Mutations in a minibinder directed at a Haloquadratum walsbyi acetyltransferase

A lone histidine, set in a helix between charged side chains and small nonpolar ones, distinguished the site on the target, a GNAT family acetyltransferase from Haloquadratum walsbyi. The binder was a helical protein of 66 residues. All structures and effects described here came from computation, and none was measured experimentally.

Target sequence: MQDTITIEHPSVGAVNEITDMWVELAADQREYESYIQPEESREAVREMIAHRIASDCVYVACVETDGQEQEQTQILGFVTYEIERGAYALSETRGIIQNLYVTPSKRGAGIGTQLLCAAEDKLHNQGATVITLETLAENTRAQEFYRQHGYDAHRVQFERTLDFTEEN

Starting binder sequence: MVNLDDLTEPERRDYEYAVRMTAELLADKQGTDDVAGIERELRQFSLEEMRRLLRTAMVAAGLIRA

In silico complex, binder last:
């Protein structure tokens, strides 16, 4: 009848589909000066996704059209996240949201918000009191999306291209 | 799909163990009894990938520490 969006933990059978979406995301990030090489990263990312699935660190957004979930489910987006593990003792437990992606044809329907909220809720239940994430400096659309969800800049990353050509 | 012909007999036994045990752990976490279905999904991974995934699944199930 009417399409219903559900947010759920995927099975490991979804690993290749989620990896394909990651490659699409990484390719899109090239517009914003990302250094990541999407296809060259595919196999390492595929294993990372499998580990995230096995540890319940992935949500997917699925459309269900008639109640037979597995055979009629289509994945429309995903989010990966984790509790930060660092070398330093911190005054807060931090959650990290690493990837958030919605297929272009389904953007603007609140799916990104549903994925973000599910990840935030999961991280909170795991003890996180702060959530951190990164966007590329040129990706103003993503920055506005996160700002509308209460995120503020906390750390700024600077870079410099090195050109130490000899001056003789 | 992993090519099992490339594995030694001990490696094949390790592979089958890792696939079955990971599938049982994931099936329990997901609340399903379709262990065989999960095993089929897992066979896309190599022996070394399955060794690492089994450890992750055991940590997630609280059977070992991270």
């Amino acid at each position: 009848m009417q399409d219903t969006i559900t947010i759920e933990h995927p099975s490991v059978g979804a690993v290749n589909e989620i990896t394909d979406m990651w490659v699409e995301l990484a390719a899109d990030q090239r517009e914003y000066e990302s250094y990541i090489q999407p296809e060259e990263s595919r196999e390492a990312v595929r294993e990372m996704i499998a580990h995230r699935i096995a540890s319940d660190c992935v949500y997917v957004a699925c459309v269900e059209t008639d109640g037979q979930e597995q055979e009629q489910t289509q994945i429309l987006g995903f989010v990966t996240y984790e509790i930060e593990r660092g070398a330093y003792a911190l005054s807060e437990t931090r959650g990290i949201i690493q990837n958030l992606y919605v297929t272009p044809s389904k953007r603007g329907a609140g799916i990104g918000t549903q994925l973000l909220c599910a990840a935030e809720d999961k991280l909170h239940n795991q003890g996180a009191t702060v959530i951190t994430l990164e966007t590329l400096a040129e990706n103003t659309r993503a920055q506005e999306f996160y700002r509308q969800h209460g995120y503020d800049a906390h750390r700024v990353q600077f870079e410099r291209t090195l050109d130490f050509t000899e001056e003789n | 799909m992993v090519n099992l012909d490339d594995l030694t007999e001990p490696e094949r036994r390790d592979y089958e163990y890792a696939v079955r045990m990971t599938a049982e752990l994931l099936a329990d976490k997901q609340g399903t009894d379709d262990v065989a279905g999960i095993e089929r999904e897992l066979r896309q991974f190599s022996l070394e990938e399955m060794r690492r995934l089994l450890r992750t699944a055991m940590v997630a199930a609280g059977l070992i520490r991270a």

In the starting model, binder helix 1 met target Ala54 and Asp56, while helix 2 reached target Val12, Gly13, Asn16 and Arg46. Binder Phe45, in the following loop, rested on target Val12, Arg46 and Ala50, and helix 3 ran along target Glu47, Ala50 and the histidine, His51. Each mutant of the binder was made from and compared with the current lead, meaning the best design up to that point.

(1) E49A and T56F altered helix 3, where Glu49 lay near the like charges of target Glu43 and Glu47, and Thr56 touched and hydrogen-bonded to target His51. The mutant was predicted to bind far more weakly and was dropped. It could not be placed reliably on the target. Phenylalanine lacks threonine's hydroxyl, which may have mattered, but the two mutations were not separated.

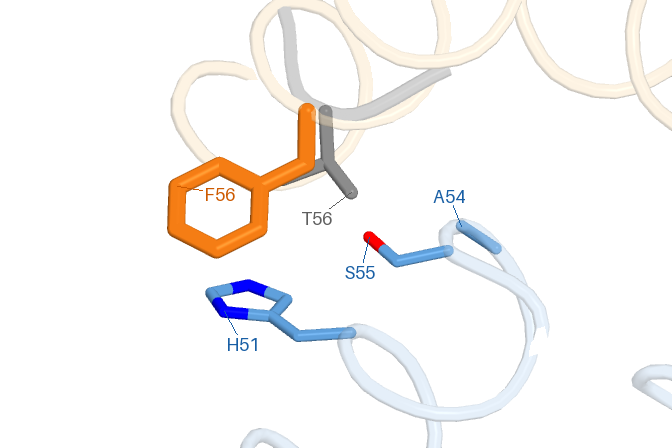
T56F near target His51, Ala54 and Ser55, with the old side chain in gray, the new one in orange and target residues in blue. Only one of the repeated predictions is pictured each time, with dashes for its possible hydrogen bonds; the description keeps to bonds found in a majority of the models.

(2) Q30E replaced a helix 1 glutamine that only grazed target Pro10 and Ser11. Predicted affinity rose, and the mutant became the current lead. Glu30 lay against target Ser11 and hydrogen-bonded to the Val12 backbone. Binder Leu26 gained contact with target Val12, and binder Lys29 with target Ala54 and the Ile53 backbone, while helix 2 lost contacts with Val12 and a hydrogen bond to Gly13. Target Val12 began a helix, where exposed backbone amides commonly welcome a negative charge, which plausibly explained the gain.

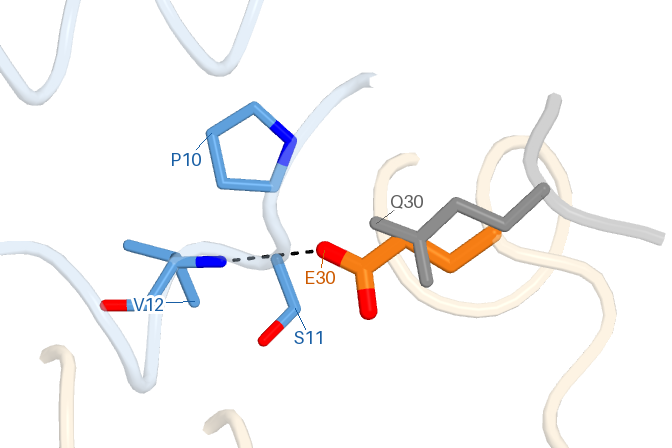
Q30E beside target Pro10, Ser11 and Val12.

(3) L26Y changed a helix 1 leucine resting on target Val12 and Ala54, and T56S shortened the partner of target His51. The pair came out far behind in the prediction. Yet Tyr26 kept both contacts, reached target Ile53 and hydrogen-bonded to the Ala50 backbone, and Ser56 still engaged the histidine. Binder Gln44 lost its bond to target Asn16 and binder Lys29 its packing against target Asp56, but other contacts formed, leaving the size of the drop unexplained.

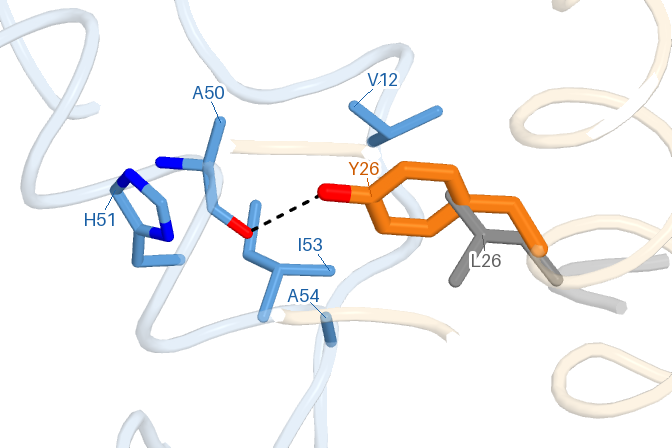
L26Y among target Val12, Ala50, Ile53 and Ala54.

(4) T56Q lengthened the side chain bonded to target His51, and A66I changed the terminal residue, which had no stable target contact. Predicted affinity fell steeply, and no dependable binding geometry emerged. Glutamine may have been too long for the threonine's place, although an effect of A66I could not be excluded.

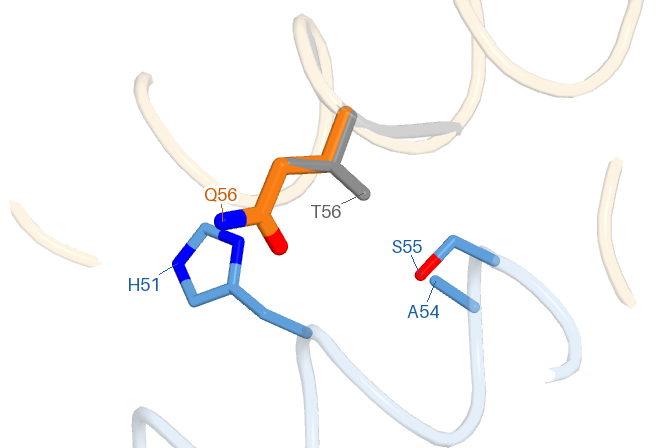
T56Q, overlaid on the current lead's pose, with target His51, Ala54 and Ser55.

(5) Q44H, E49H and R52Y introduced three rings. Gln44 of helix 2 had hydrogen-bonded to target Asn16 and Arg46, while in helix 3 Glu49 had touched target Glu47 and Arg52 had formed a salt bridge with it. Predicted affinity was much lower. The new contacts were uncertain, and removal of the salt bridge was one of several possible causes.

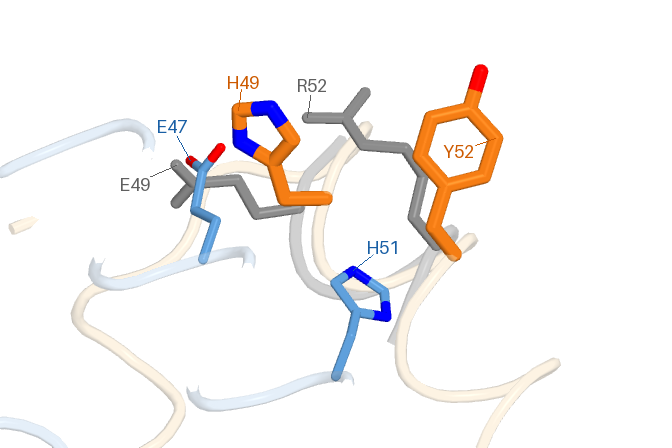
E49H and R52Y near target Glu47 and His51.

(6) E30A, E41Q and E49Y removed three carboxylates: that of Glu30 at target Ser11 and Val12, that of helix 2 Glu41 at target Gly13, and that of Glu49 at target Glu47. The mutant was predicted to bind much more weakly and had no well-defined position on the target. Alanine could not have supplied the side-chain hydrogen bond of Glu30, which may have contributed.

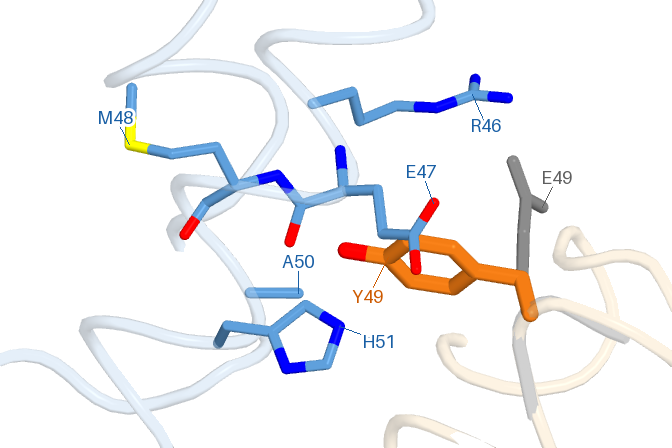
E49Y, overlaid on the current lead's pose, with target Arg46, Glu47, Ala50 and His51.

(7) L26Q and L42K made two leucines polar, and E49L did the reverse beside target Glu47. Leu26 had covered target Val12 and Ala54, whereas Leu42 of helix 2 had only brushed the valine. The combination came out far behind in the prediction, without a trustworthy model of the complex. Lost nonpolar contact or disturbed packing within the binder might have been responsible.

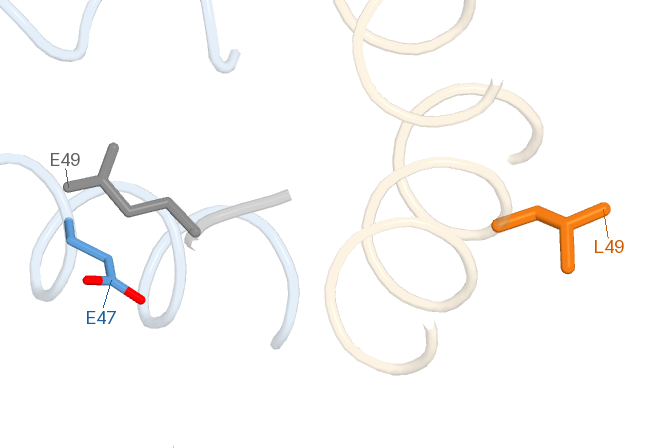
E49L, overlaid on the current lead's pose, with target Glu47.

(8) R52Q alone replaced the helix 3 arginine that paired with target Glu47. Predicted affinity fell sharply. Gln52 made no salt bridge and only skimmed target His51. Because nothing else was mutated, the result suggested that this acidic part of the target needed the reach and positive charge of arginine.

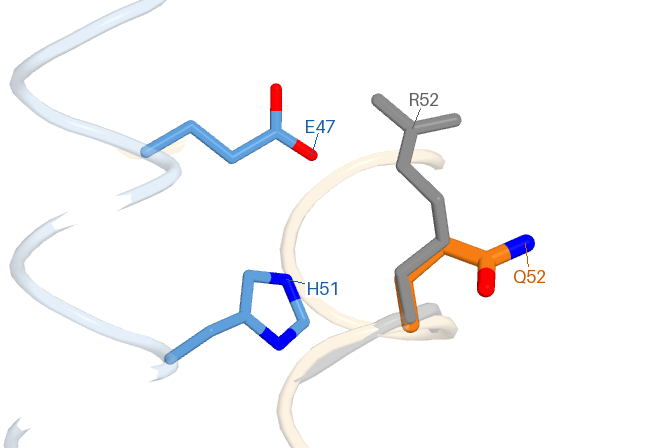
R52Q beside target Glu47 and His51.

(9) L42F, F45T and E49D were combined. Leu42 had made marginal contact with target Val12, the loop residue Phe45 had lain on target Arg46 and Ala50, and Glu49 had abutted target Glu47. Predicted affinity was far lower, and the binder's placement was unresolved. Threonine probably could not cover the surface beneath the phenyl ring, though its share of the loss was unknown.

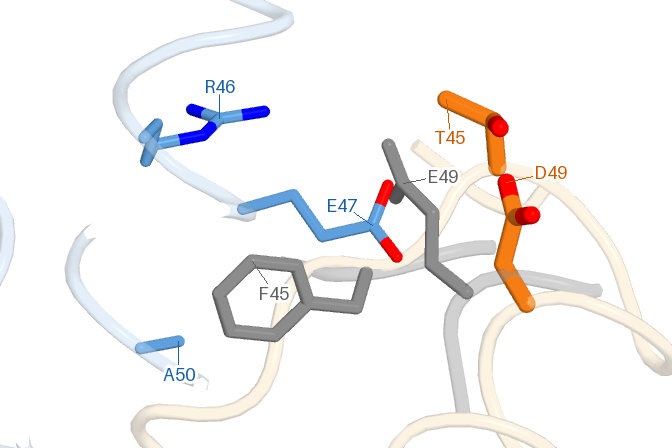
F45T and E49D, overlaid on the current lead's pose, with target Arg46, Glu47 and Ala50.

(10) M21Q changed a helix 1 residue with no persistent target contact, and E49Q neutralized the carboxylate next to target Glu47. The mutant came out ahead in the prediction, and both mutations joined Q30E in the current lead. Gln49 hydrogen-bonded to target Glu47, which binder Phe45 now also touched, although binder Gln44 lost its bond to target Asn16. Gln21 stayed out of the interface. Exchanging repulsion for a hydrogen bond was a likely explanation, but E49Q was not tested alone.

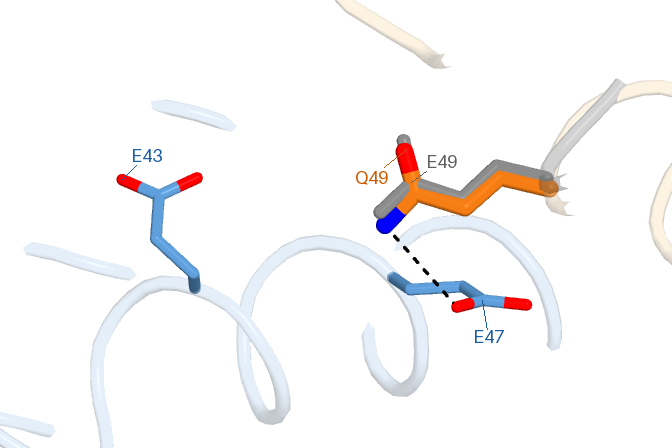
E49Q near target Glu43 and Glu47.

(11) E16N in helix 1 and R40A in helix 2 altered residues without lasting target contacts, while E41L replaced the glutamate lying on target Gly13. This mutant was predicted to bind more tightly, and all three mutations passed into the current lead. Leu41 spanned target Val12, Gly13 and Val15. Binder Glu30 gained a hydrogen bond to target Ser11, and binder Lys29 lost packing against target Asp56 but kept their salt bridge. Leucine plausibly suited this nonpolar patch, although Asn16 and Ala40 of the binder could have acted indirectly.

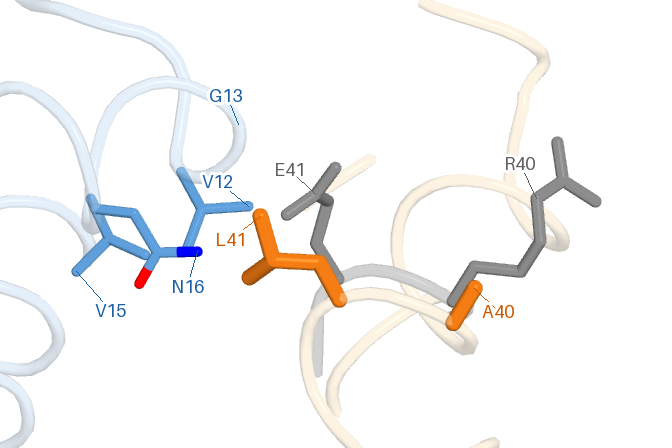
E41L and R40A with target Val12, Gly13, Val15 and Asn16.

(12) E30H put an imidazole in place of the carboxylate bonded to target Ser11 and the Val12 backbone. Predicted affinity fell. His30 still touched the serine and kept the backbone bond, but the hydrogen bond to the serine disappeared, as did that from binder Lys29 to target Ile53. A largely neutral ring was presumably a poorer match for the start of the target helix.

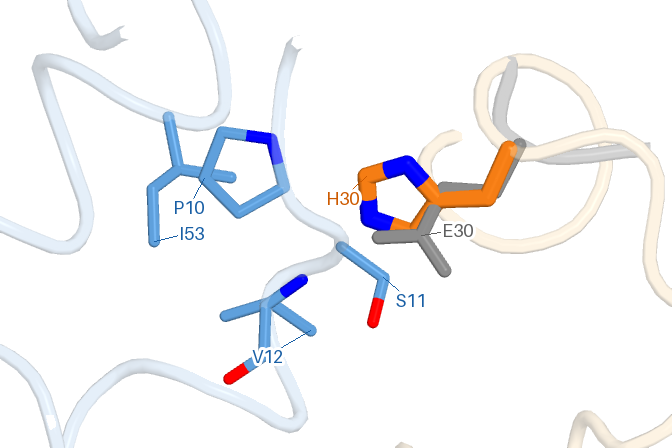
E30H with target Pro10, Ser11, Val12 and Ile53.

(13) I38V trimmed a helix 2 residue touching target Val12. It came with L53H and A60H in helix 3, where Leu53 sat against target Ala50 and His51, and Ala60 scarcely reached target Ala54 and Ser55. The mutant was predicted to bind far more weakly, and its contacts could not be assigned. A polar ring in the leucine's place was a possible but unisolated cause.

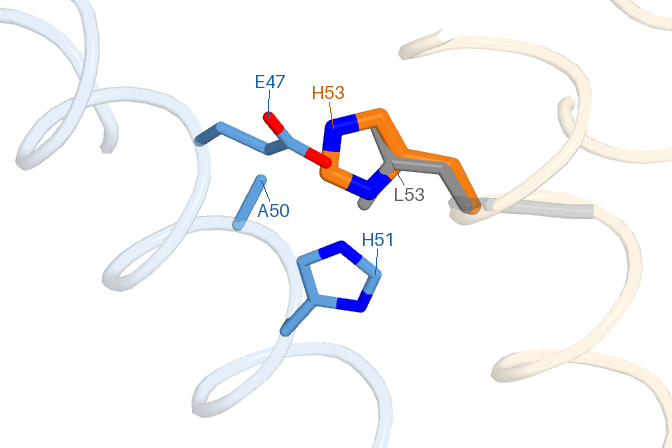
L53H, overlaid on the current lead's pose, with target Glu47, Ala50 and His51.

(14) E30Q, A40R and L41E restored three starting residues. Glu30 had bonded to target Ser11 and Val12, Ala40 had no regular partner, and Leu41 had covered target Val12, Gly13 and Val15. The mutant came out behind in the prediction. Gln30 made neither hydrogen bond, Glu41 touched only the glycine, and binder Leu26 and Ile38 lost contact with target Val12. Both the polar and the nonpolar losses may have counted.

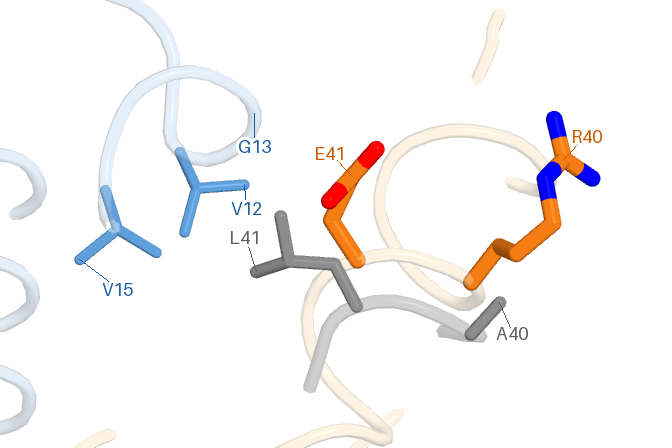
L41E and A40R near target Val12, Gly13 and Val15.

(15) Q49Y alone replaced the helix 3 glutamine that touched and hydrogen-bonded to target Glu47. Predicted affinity was much lower. Tyr49 formed hydrogen bonds to the target backbone at Glu47 and His51 and lay against Glu47 and Ala50, but binder Leu53 lost contact with target His51. The bulky ring may have made its own contacts at the expense of the fit of helix 3.

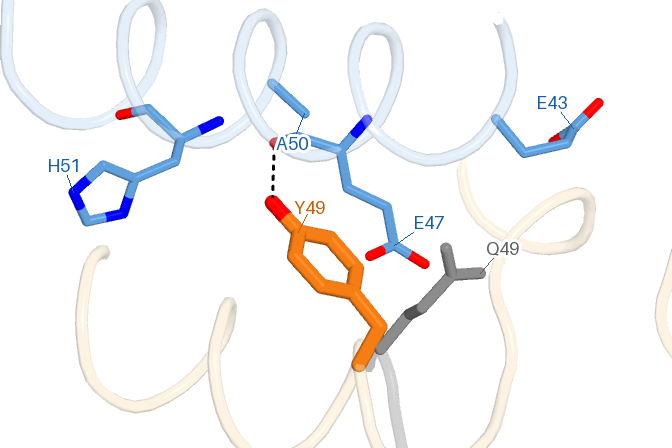
Q49Y among target Glu43, Glu47, Ala50 and His51.

(16) K29L replaced a helix 1 lysine that formed a salt bridge with target Asp56, bonded to the Ile53 backbone and touched Ala54. Q49K changed the partner of target Glu47. Together they came out far behind in the prediction, with no credible bound arrangement. Leucine could make neither polar interaction, and any attraction between Lys49 and the target's glutamates apparently did not compensate.

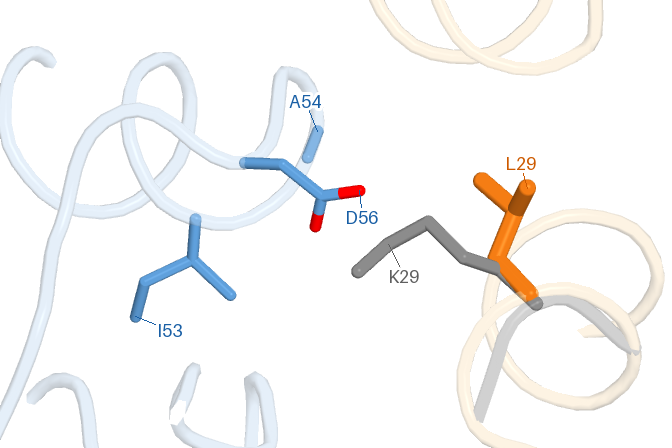
K29L, overlaid on the current lead's pose, with target Ile53, Ala54 and Asp56.

(17) E30Q alone removed the charge, while preserving the shape, of the residue bonded to target Ser11 and Val12. The mutant was predicted to bind more weakly. Gln30 kept the backbone bond and still touched the serine but no longer hydrogen-bonded to it, and binder Lys29 lost its contacts with target Ile53 and Ala54. Along with mutants 2 and 12, this suggested that the negative charge itself was useful here.

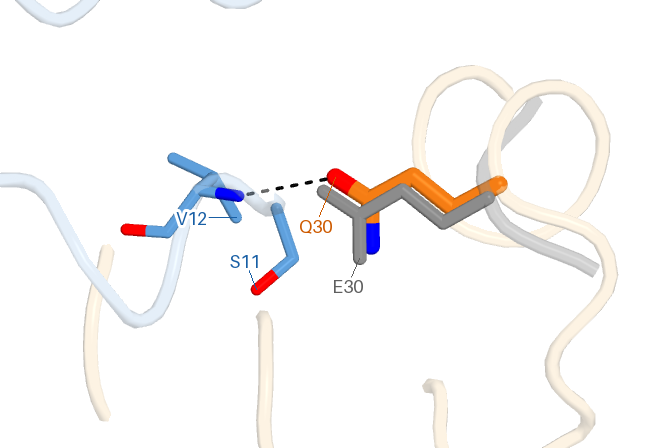
E30Q beside target Ser11 and Val12.

The best design overall was mutant 11, which carried E16N, M21Q, Q30E, R40A, E41L and E49Q. Its interface was modelled with confidence, and its predicted affinity was far higher than that of the starting binder.

Final binder sequence: MVNLDDLTEPERRDYNYAVRQTAELLADKEGTDDVAGIEALLRQFSLEQMRRLLRTAMVAAGLIRA

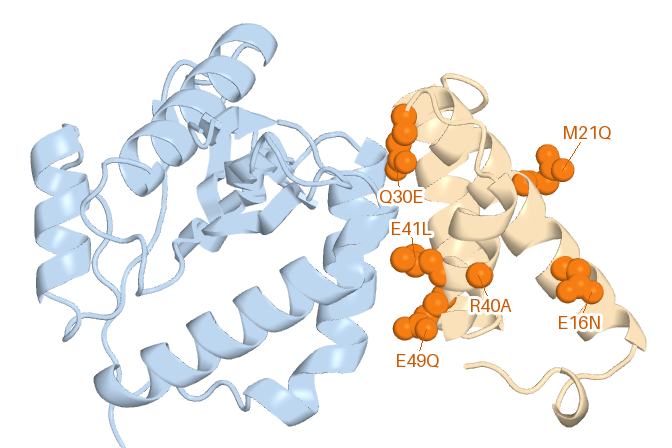
The whole final complex, with the target in pale blue, the binder in pale orange and side chains that differ from the start as orange spheres.

Against this target, the predictions favored nonpolar side chains over the small hydrophobic residues of the site. Binder Leu26, Ile38 and Leu41 surrounded target Val12, while binder Phe45 and Leu53 covered target Ala50 and its neighbors. Single mutations gave the clearest support for two charges: glutamate at binder position 30, facing target Ser11 and the Val12 backbone, and arginine at position 52, facing target Glu47. At binder position 49, neutral glutamine was preferred to tyrosine and, on less direct evidence, to glutamate.

The favored design also retained binder Lys29 against target Asp56, binder Gln44 against target Asn16 and Arg46, and binder Thr56 against target His51, although these positions were varied only alongside others. The predictions argued against neutralizing position 30 or 52 and against a bulky ring at 49. More tentatively, they disfavored replacing Thr56 or placing polar groups at binder positions 26, 45 and 53.